The target was bacterial cytidine deaminase: MSLDELKAAAVAMLDRAYCPYSHFPVGAAVECTDGTVFTGCNIENAVYPVGTCAERTAMGKAISEGHRDFVRIVIAGRSEDYCYPCGMCRQFMKEFAPEMQVICLNGKGEAKELTLRELLPYGFDSTFLPGEQ

The starting nanobody, numbered sequentially along its chain, was: QVQLVESGGGLVQAGGSLRLSCAASGSTDLINLMGWYRQAPGKQRDFLAVITKSGTTIYADSVKGRFTISRDNAKNTAYLQMNSLKVEDTAVYYCAAMILEPPVRKYWGQGTQVTVSS

This is the structural model for those sequences.
Amino acid sequence: MSLDELKAAAVAMLDRAYCPYSHFPVGAAVECTDGTVFTGCNIENAVYPVGTCAERTAMGKAISEGHRDFVRIVIAGRSEDYCYPCGMCRQFMKEFAPEMQVICLNGKGEAKELTLRELLPYGFDSTFLPGEQ
Amino acid sequence: QVQLVESGGGLVQAGGSLRLSCAASGSTDLINLMGWYRQAPGKQRDFLAVITKSGTTIYADSVKGRFTISRDNAKNTAYLQMNSLKVEDTAVYYCAAMILEPPVRKYWGQGTQVTVSS
């Protein structure tokens, strides 16, 4: 799947977002190492911490279908600035794909291409847990 | 299942215009994206344009400003308006449709030949 196709898939998911509280739809498309693609949208809750972001929705589908190896993710929003993942989503992505390319779109469809390392420098991982080697 | 049929290809002089159509049938309610691609002899199939159900479009840089994708959801049909055609645009043009249900699935048409003469 080309980058332009991934962008379109992420943008299409904006129409499916459940965001009655923020009115801030987000869409995501994640590509696995075998080329398989999964999409997601944000799902808000009146208790905001209960909500699920577009990135976790897309990756959650992939993991539930047996795909845990990811190469890149496109994140789309409608705001003027690029749609960066929140800190919780950056930590979630690091668990599975510390080298992931993260492509953030703005409302004009312009892309900012980042790495997860750039987005979460010095991130916590299992190497800090007792018993890990 | 989704079936796609392209039409509108043919021979045109450089500088001319063509309008391609792609009619979808089958499980058309599931289609999220419709797009156009092309393949010149001996080359890989290249992305040109894609349109969402809500009308959002993305174009390849090589055709931006010359090609316009549009879509009639009631007819389940996508269109590619190609202007200012060049000899380099000679290719087989393919329609594609994507269903974004997990995982994403893509369906192809059989293609229509576009030949641009100098």

All structures and binding outcomes here were computed predictions, not measurements.

## Variant 1

Four binder mutations came together: Leu33 to Val, Thr56 to Gln, Met98 to Lys and Lys106 to Leu. Leu33 had touched target Ala8 and Ala9, Thr56 target Val11, and Met98 target Met1 and Glu5, while Lys106 formed a salt bridge with that glutamate. The set was expected to hurt greatly. The binder shifted, and although Gln56 reached target Leu14 and Gly107, positions 98 and 106 lost contact. Giving up the salt bridge probably contributed.

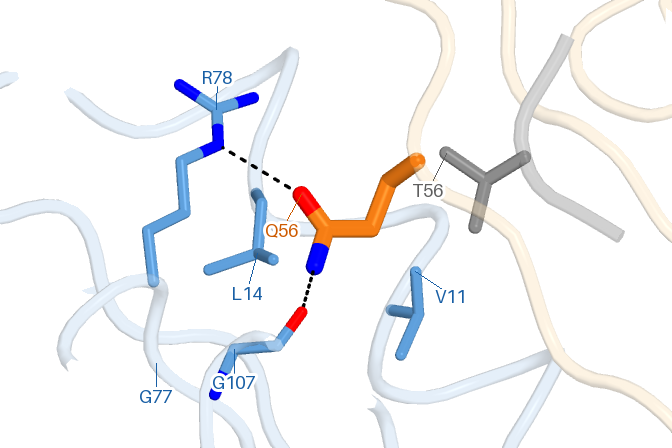
Thr56 to Gln, old side chain gray and new orange, with target Val11, Leu14 and Gly107 in blue. Only one of the repeated predictions is pictured each time, with dashes for its possible hydrogen bonds; the description keeps to bonds found in a majority of the models.

## Variant 2

Leu30, which had no stable contact, became Arg, and Thr52, which rested on target Ala12, became Asp. This pair was expected to help and became the baseline. Arg30 found no partner and Asp52 only grazed target Val11 and Ala12, leaving the gain unexplained.

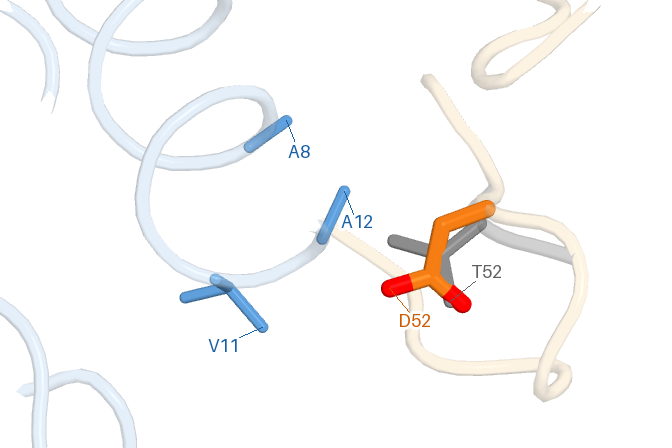
Thr52 to Asp beside target Ala8, Val11 and Ala12.

## Variant 3

The mutations were Asn32 to Glu, Leu33 to His, Val50 to Thr and Leu100 to Ile. Asn32 had brushed target Arg16, and the others together covered target Ala8, Ala9 and Thr39. They were expected to hurt badly. No reliable binding arrangement emerged, perhaps because polar groups suited the alanine patch poorly.

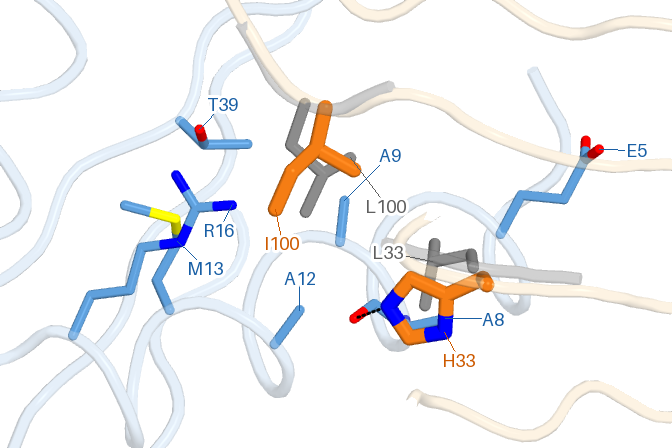
Leu100 to Ile and Leu33 to His, with target Ala8, Ala9 and Thr39.

## Variant 4

This variant changed Asp52 to Phe, Ser54 to Gly, Leu100 to Asp and Lys106 to Asn. Asp52 had grazed the target, Ser54 hydrogen-bonded to target Asp15, Leu100 lay against target Ala9 and Thr39, and Lys106 paired with target Glu5. The expected harm was large, and the binder could not be placed reliably. Removing two polar links while putting a charge on a nonpolar patch was a plausible cause.

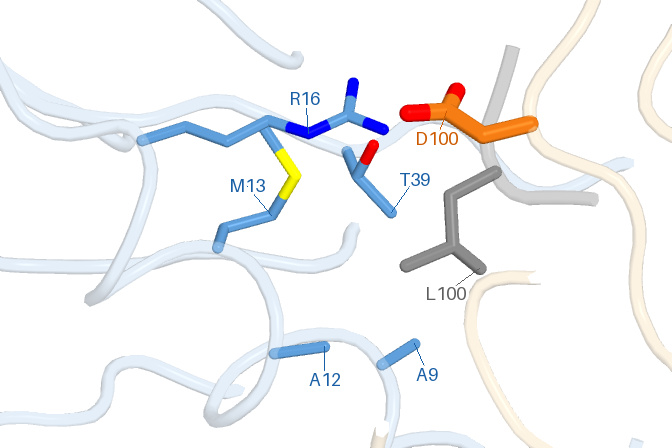
Leu100 to Asp, overlaid on the baseline's pose, with target Ala9, Met13 and Thr39.

## Variant 5

Glu101 was mutated to Gly. It had paired with target Arg16 in the starting design but had no lasting contact in the baseline. The mutation was expected to help and was kept. Gly101 made no stable contact either, so any benefit may have come from glycine's backbone freedom in CDR3, the third binding loop.

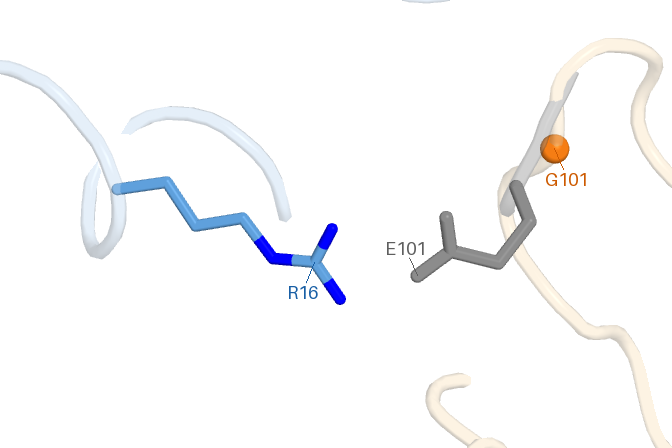
Glu101 to Gly, with target Arg16.

## Variant 6

Asp52 to Ile, Ile58 to Ala, Pro103 to Asn and Val104 to Leu were combined. The old residues had touched, respectively, target Ala12; Asp4, Lys7 and Ala8; Thr36 and Phe38; and Met1 and Val37. The combination was expected to hurt. Ile52 touched more of the target and positions 103 and 104 kept their partners, but Ala58 scarcely reached target Asp4 and binder Ser54 lost its hydrogen bond. These losses probably outweighed the gain.

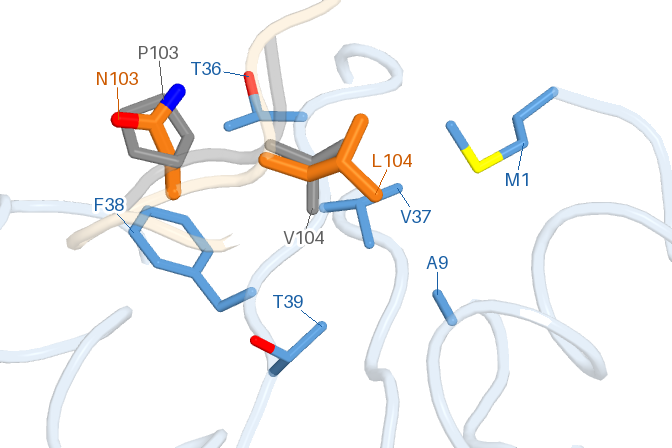
Val104 to Leu and Pro103 to Asn, with target Met1, Thr36, Val37 and Phe38.

## Variant 7

Thr56, against target Val11, became Gly, and Pro103, against target Thr36 and Phe38, became Thr. Together they were expected to hurt severely. Thr103 kept its neighbours, but Gly56 lost contact, and the backbone hydrogen bond of binder Leu100 switched from target Thr39 to Arg16. Proline's rigid ring may have been holding CDR3 in shape.

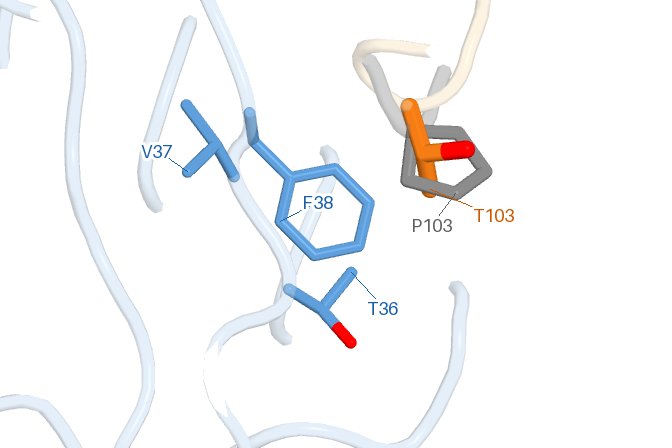
Pro103 to Thr beside target Thr36, Val37 and Phe38.

## Variant 8

Asp52, which touched target Ala12 near the similarly charged Asp15, was lengthened to Glu. This alone was expected to hurt greatly. Glu52 had the same neighbours, but binder Thr56 lost target Val11 and binder Ile58 lost target Asp4. The longer acid probably disturbed the fit nearby.

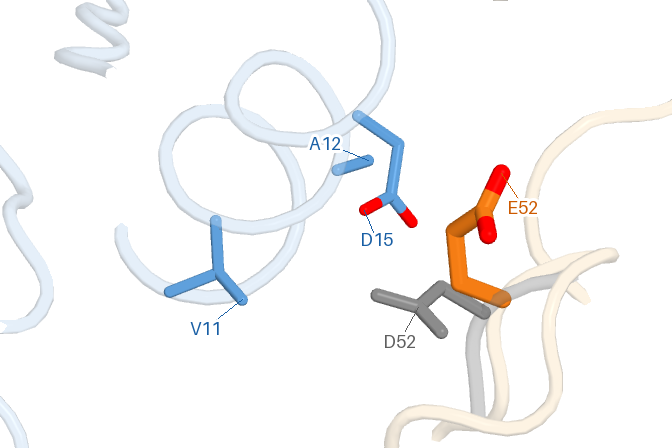
Asp52 to Glu, with target Val11, Ala12 and Asp15.

## Variant 9

Leu100, lying against target Ala9 and Thr39, was mutated to Lys. The change was expected to hurt sharply, and no dependable pose was found. A charge was probably costly on this largely nonpolar patch, especially a positive one near target Arg16.

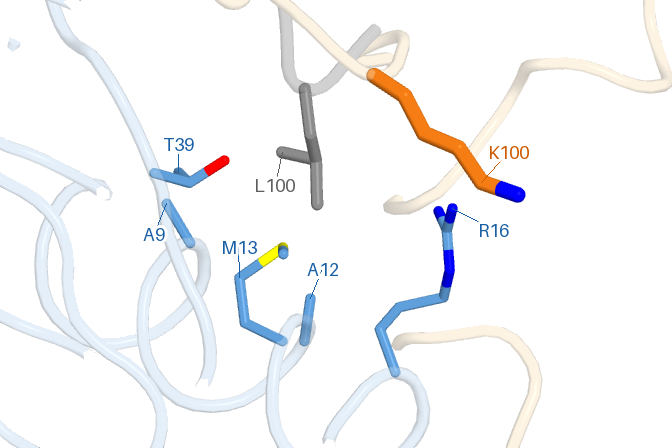
Leu100 to Lys, with target Ala9, Met13, Arg16 and Thr39.

## Variant 10

Val50 to Trp and Thr56 to Ile accompanied Pro102 to Leu and Pro103 to Leu. Val50 had touched target Ala8, Thr56 target Val11, and the prolines target Thr36, Phe38 and Lys61. The group was expected to hurt considerably. Trp50 reached target Glu5, but Leu102 moved to target Glu65, Leu103 lost target Thr36, and binder Leu100 again switched its hydrogen bond. As in variant 7, losing proline may have reshaped the loop.

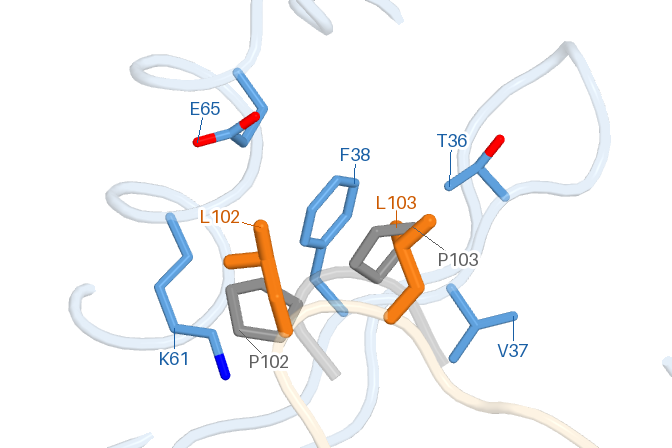
Pro102 and Pro103 to Leu, with target Thr36, Phe38, Lys61 and Glu65.

## Variant 11

The mutations were Asp52 to Gln, Ser54 to Phe, Ile58 to Pro and Val104 to Gly. The first three residues had lined the target helix from Asp4 to Asp15, while Val104 shared a backbone hydrogen bond with target Val37. These changes were expected to hurt badly, and the pose became uncertain. Weakening helix and strand contacts at once was a likely reason.

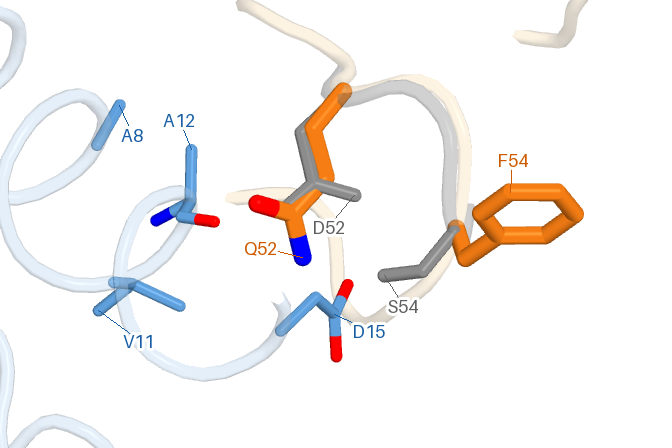
Asp52 to Gln and Ser54 to Phe, overlaid on the baseline's pose, with target Val11, Ala12 and Asp15.

## Variant 12

Asp52 to Glu returned with Ser54 to Pro, Ile58 to Leu and Leu100 to Phe. All four old residues had touched that same target helix, Ser54 through its hydrogen bond. The variant was expected to hurt greatly. Phe100 extended onto target Ala12 and Met13, and binder Lys53 paired with target Asp15, but Pro54 lost contact and Leu58 lost target Asp4. Glu52, already harmful alone, could have masked any benefit.

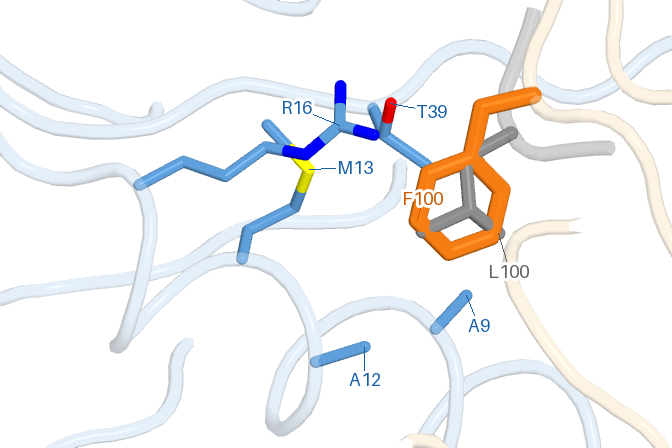
Leu100 to Phe, with target Ala9, Ala12, Met13 and Thr39.

## Variant 13

Here Leu100 to Phe came with Asp29 to Glu, Asn32 to Asp and Met98 to Leu. Leu100 had touched target Ala9 and Thr39, Asp29 had no stable partner, Asn32 brushed target Ala12 and Arg16, and Met98 met target Glu5. The set was expected to help and became the baseline.

Phe100 spread over target Ala9, Ala12, Met13, Arg16 and Thr39, though without the backbone hydrogen bond. Asp32 formed a salt bridge with target Arg16, Leu98 touched target Met1, and Glu29 stayed free. Broader packing and the new charge pair were likely contributors, but neither was tested alone.

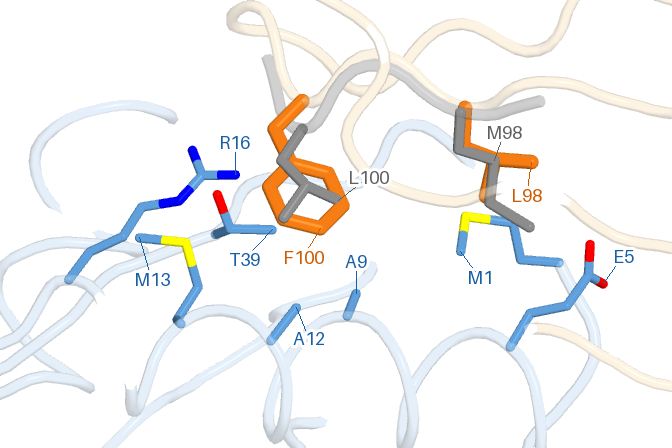
Leu100 to Phe and Met98 to Leu, with target Met1, Ala9, Met13 and Arg16.

## Variant 14

Asp52, still on target Ala12 and near Asp15, became its neutral counterpart Asn. This was expected to make little difference, and the baseline stood. Asn52 kept the packing without the repulsion, while binder Phe100 lost target Arg16. Either the effects cancelled or the charge mattered little.

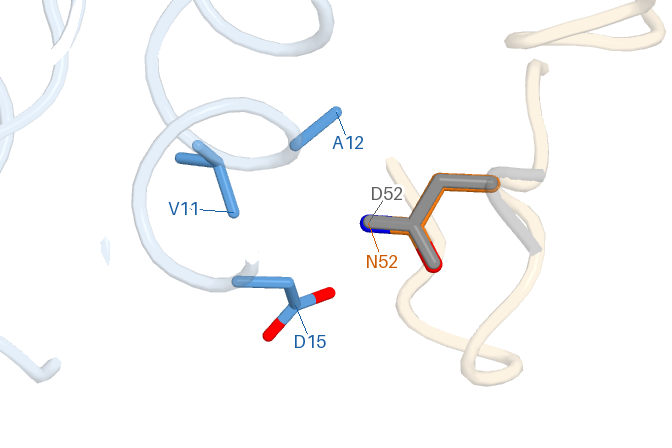
Asp52 to Asn beside target Val11, Ala12 and Asp15.

## Variant 15

Leu33, on target Ala8 and Ala9, became Trp, and Tyr59, which skimmed target Asp4, became Phe. The pair was expected to hurt severely. Phe59 had no lasting contact, and Trp33 lay on target Ala8 and Ala12, while binder Asp52 lost its packing and Ser54 its hydrogen bond. The bulky ring may have crowded them away.

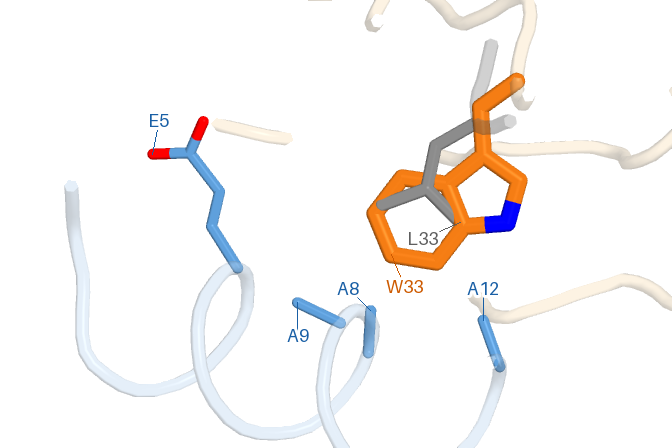
Leu33 to Trp, with target Ala8, Ala9 and Ala12.

## Variant 16

Leu98, touching target Met1, was mutated to Phe. The change was expected neither to help nor to hurt and was not kept. Phe98 added contact with target Glu5, suggesting room for a ring but little reward for it.

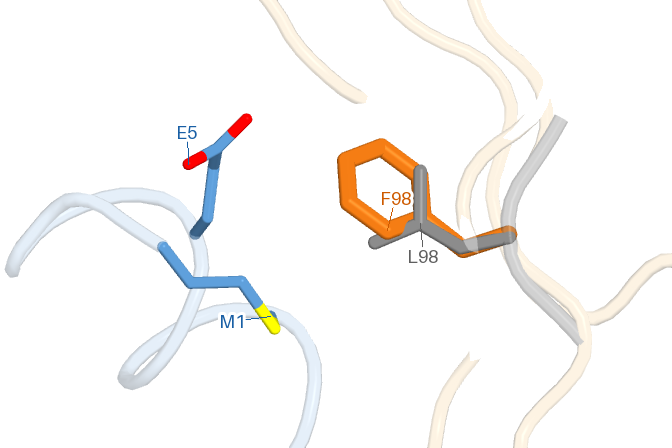
Leu98 to Phe beside target Met1 and Glu5.

## The final design

Variant 13 was the best overall, predicted to bind far better than the start. It carried Asp29 to Glu, Leu30 to Arg, Asn32 to Asp, Thr52 to Asp, Met98 to Leu, Leu100 to Phe and Glu101 to Gly.

Its sequence was: QVQLVESGGGLVQAGGSLRLSCAASGSTERIDLMGWYRQAPGKQRDFLAVIDKSGTTIYADSVKGRFTISRDNAKNTAYLQMNSLKVEDTAVYYCAALIFGPPVRKYWGQGTQVTVSS

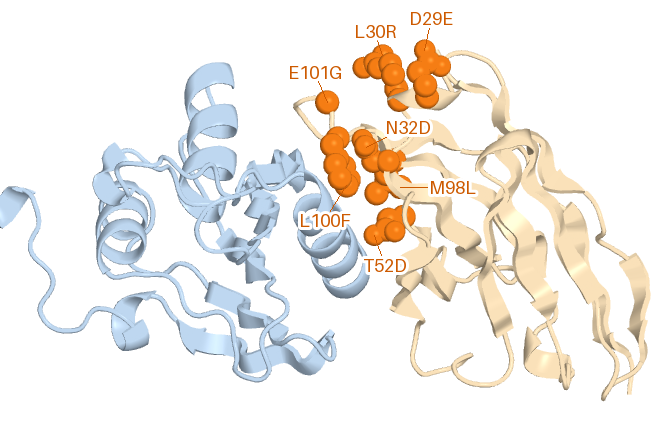
The final complex, target pale blue and binder pale orange, with side chains changed from the start as orange spheres.

The predictions favored nonpolar side chains over the target's alanine-rich helix, supplied by binder Leu33, Ile58 and Phe100, with Leu or Phe at 98 beside target Met1. Polar links surrounded this core: binder Asp32 to target Arg16, Ser54 to target Asp15, and Tyr37 and Lys106 to target Glu5. In CDR3 they favored Gly101, followed by Pro102, Pro103 and Val104 along the target strand. Binder position 52 suited a short Asp or Asn.

The clearest things to avoid were Glu at 52 and Lys at 100, each predicted to hurt alone. Replacing Leu33, Ser54, Ile58, Lys106 or the prolines was also disfavored, though that evidence came only from combined mutations.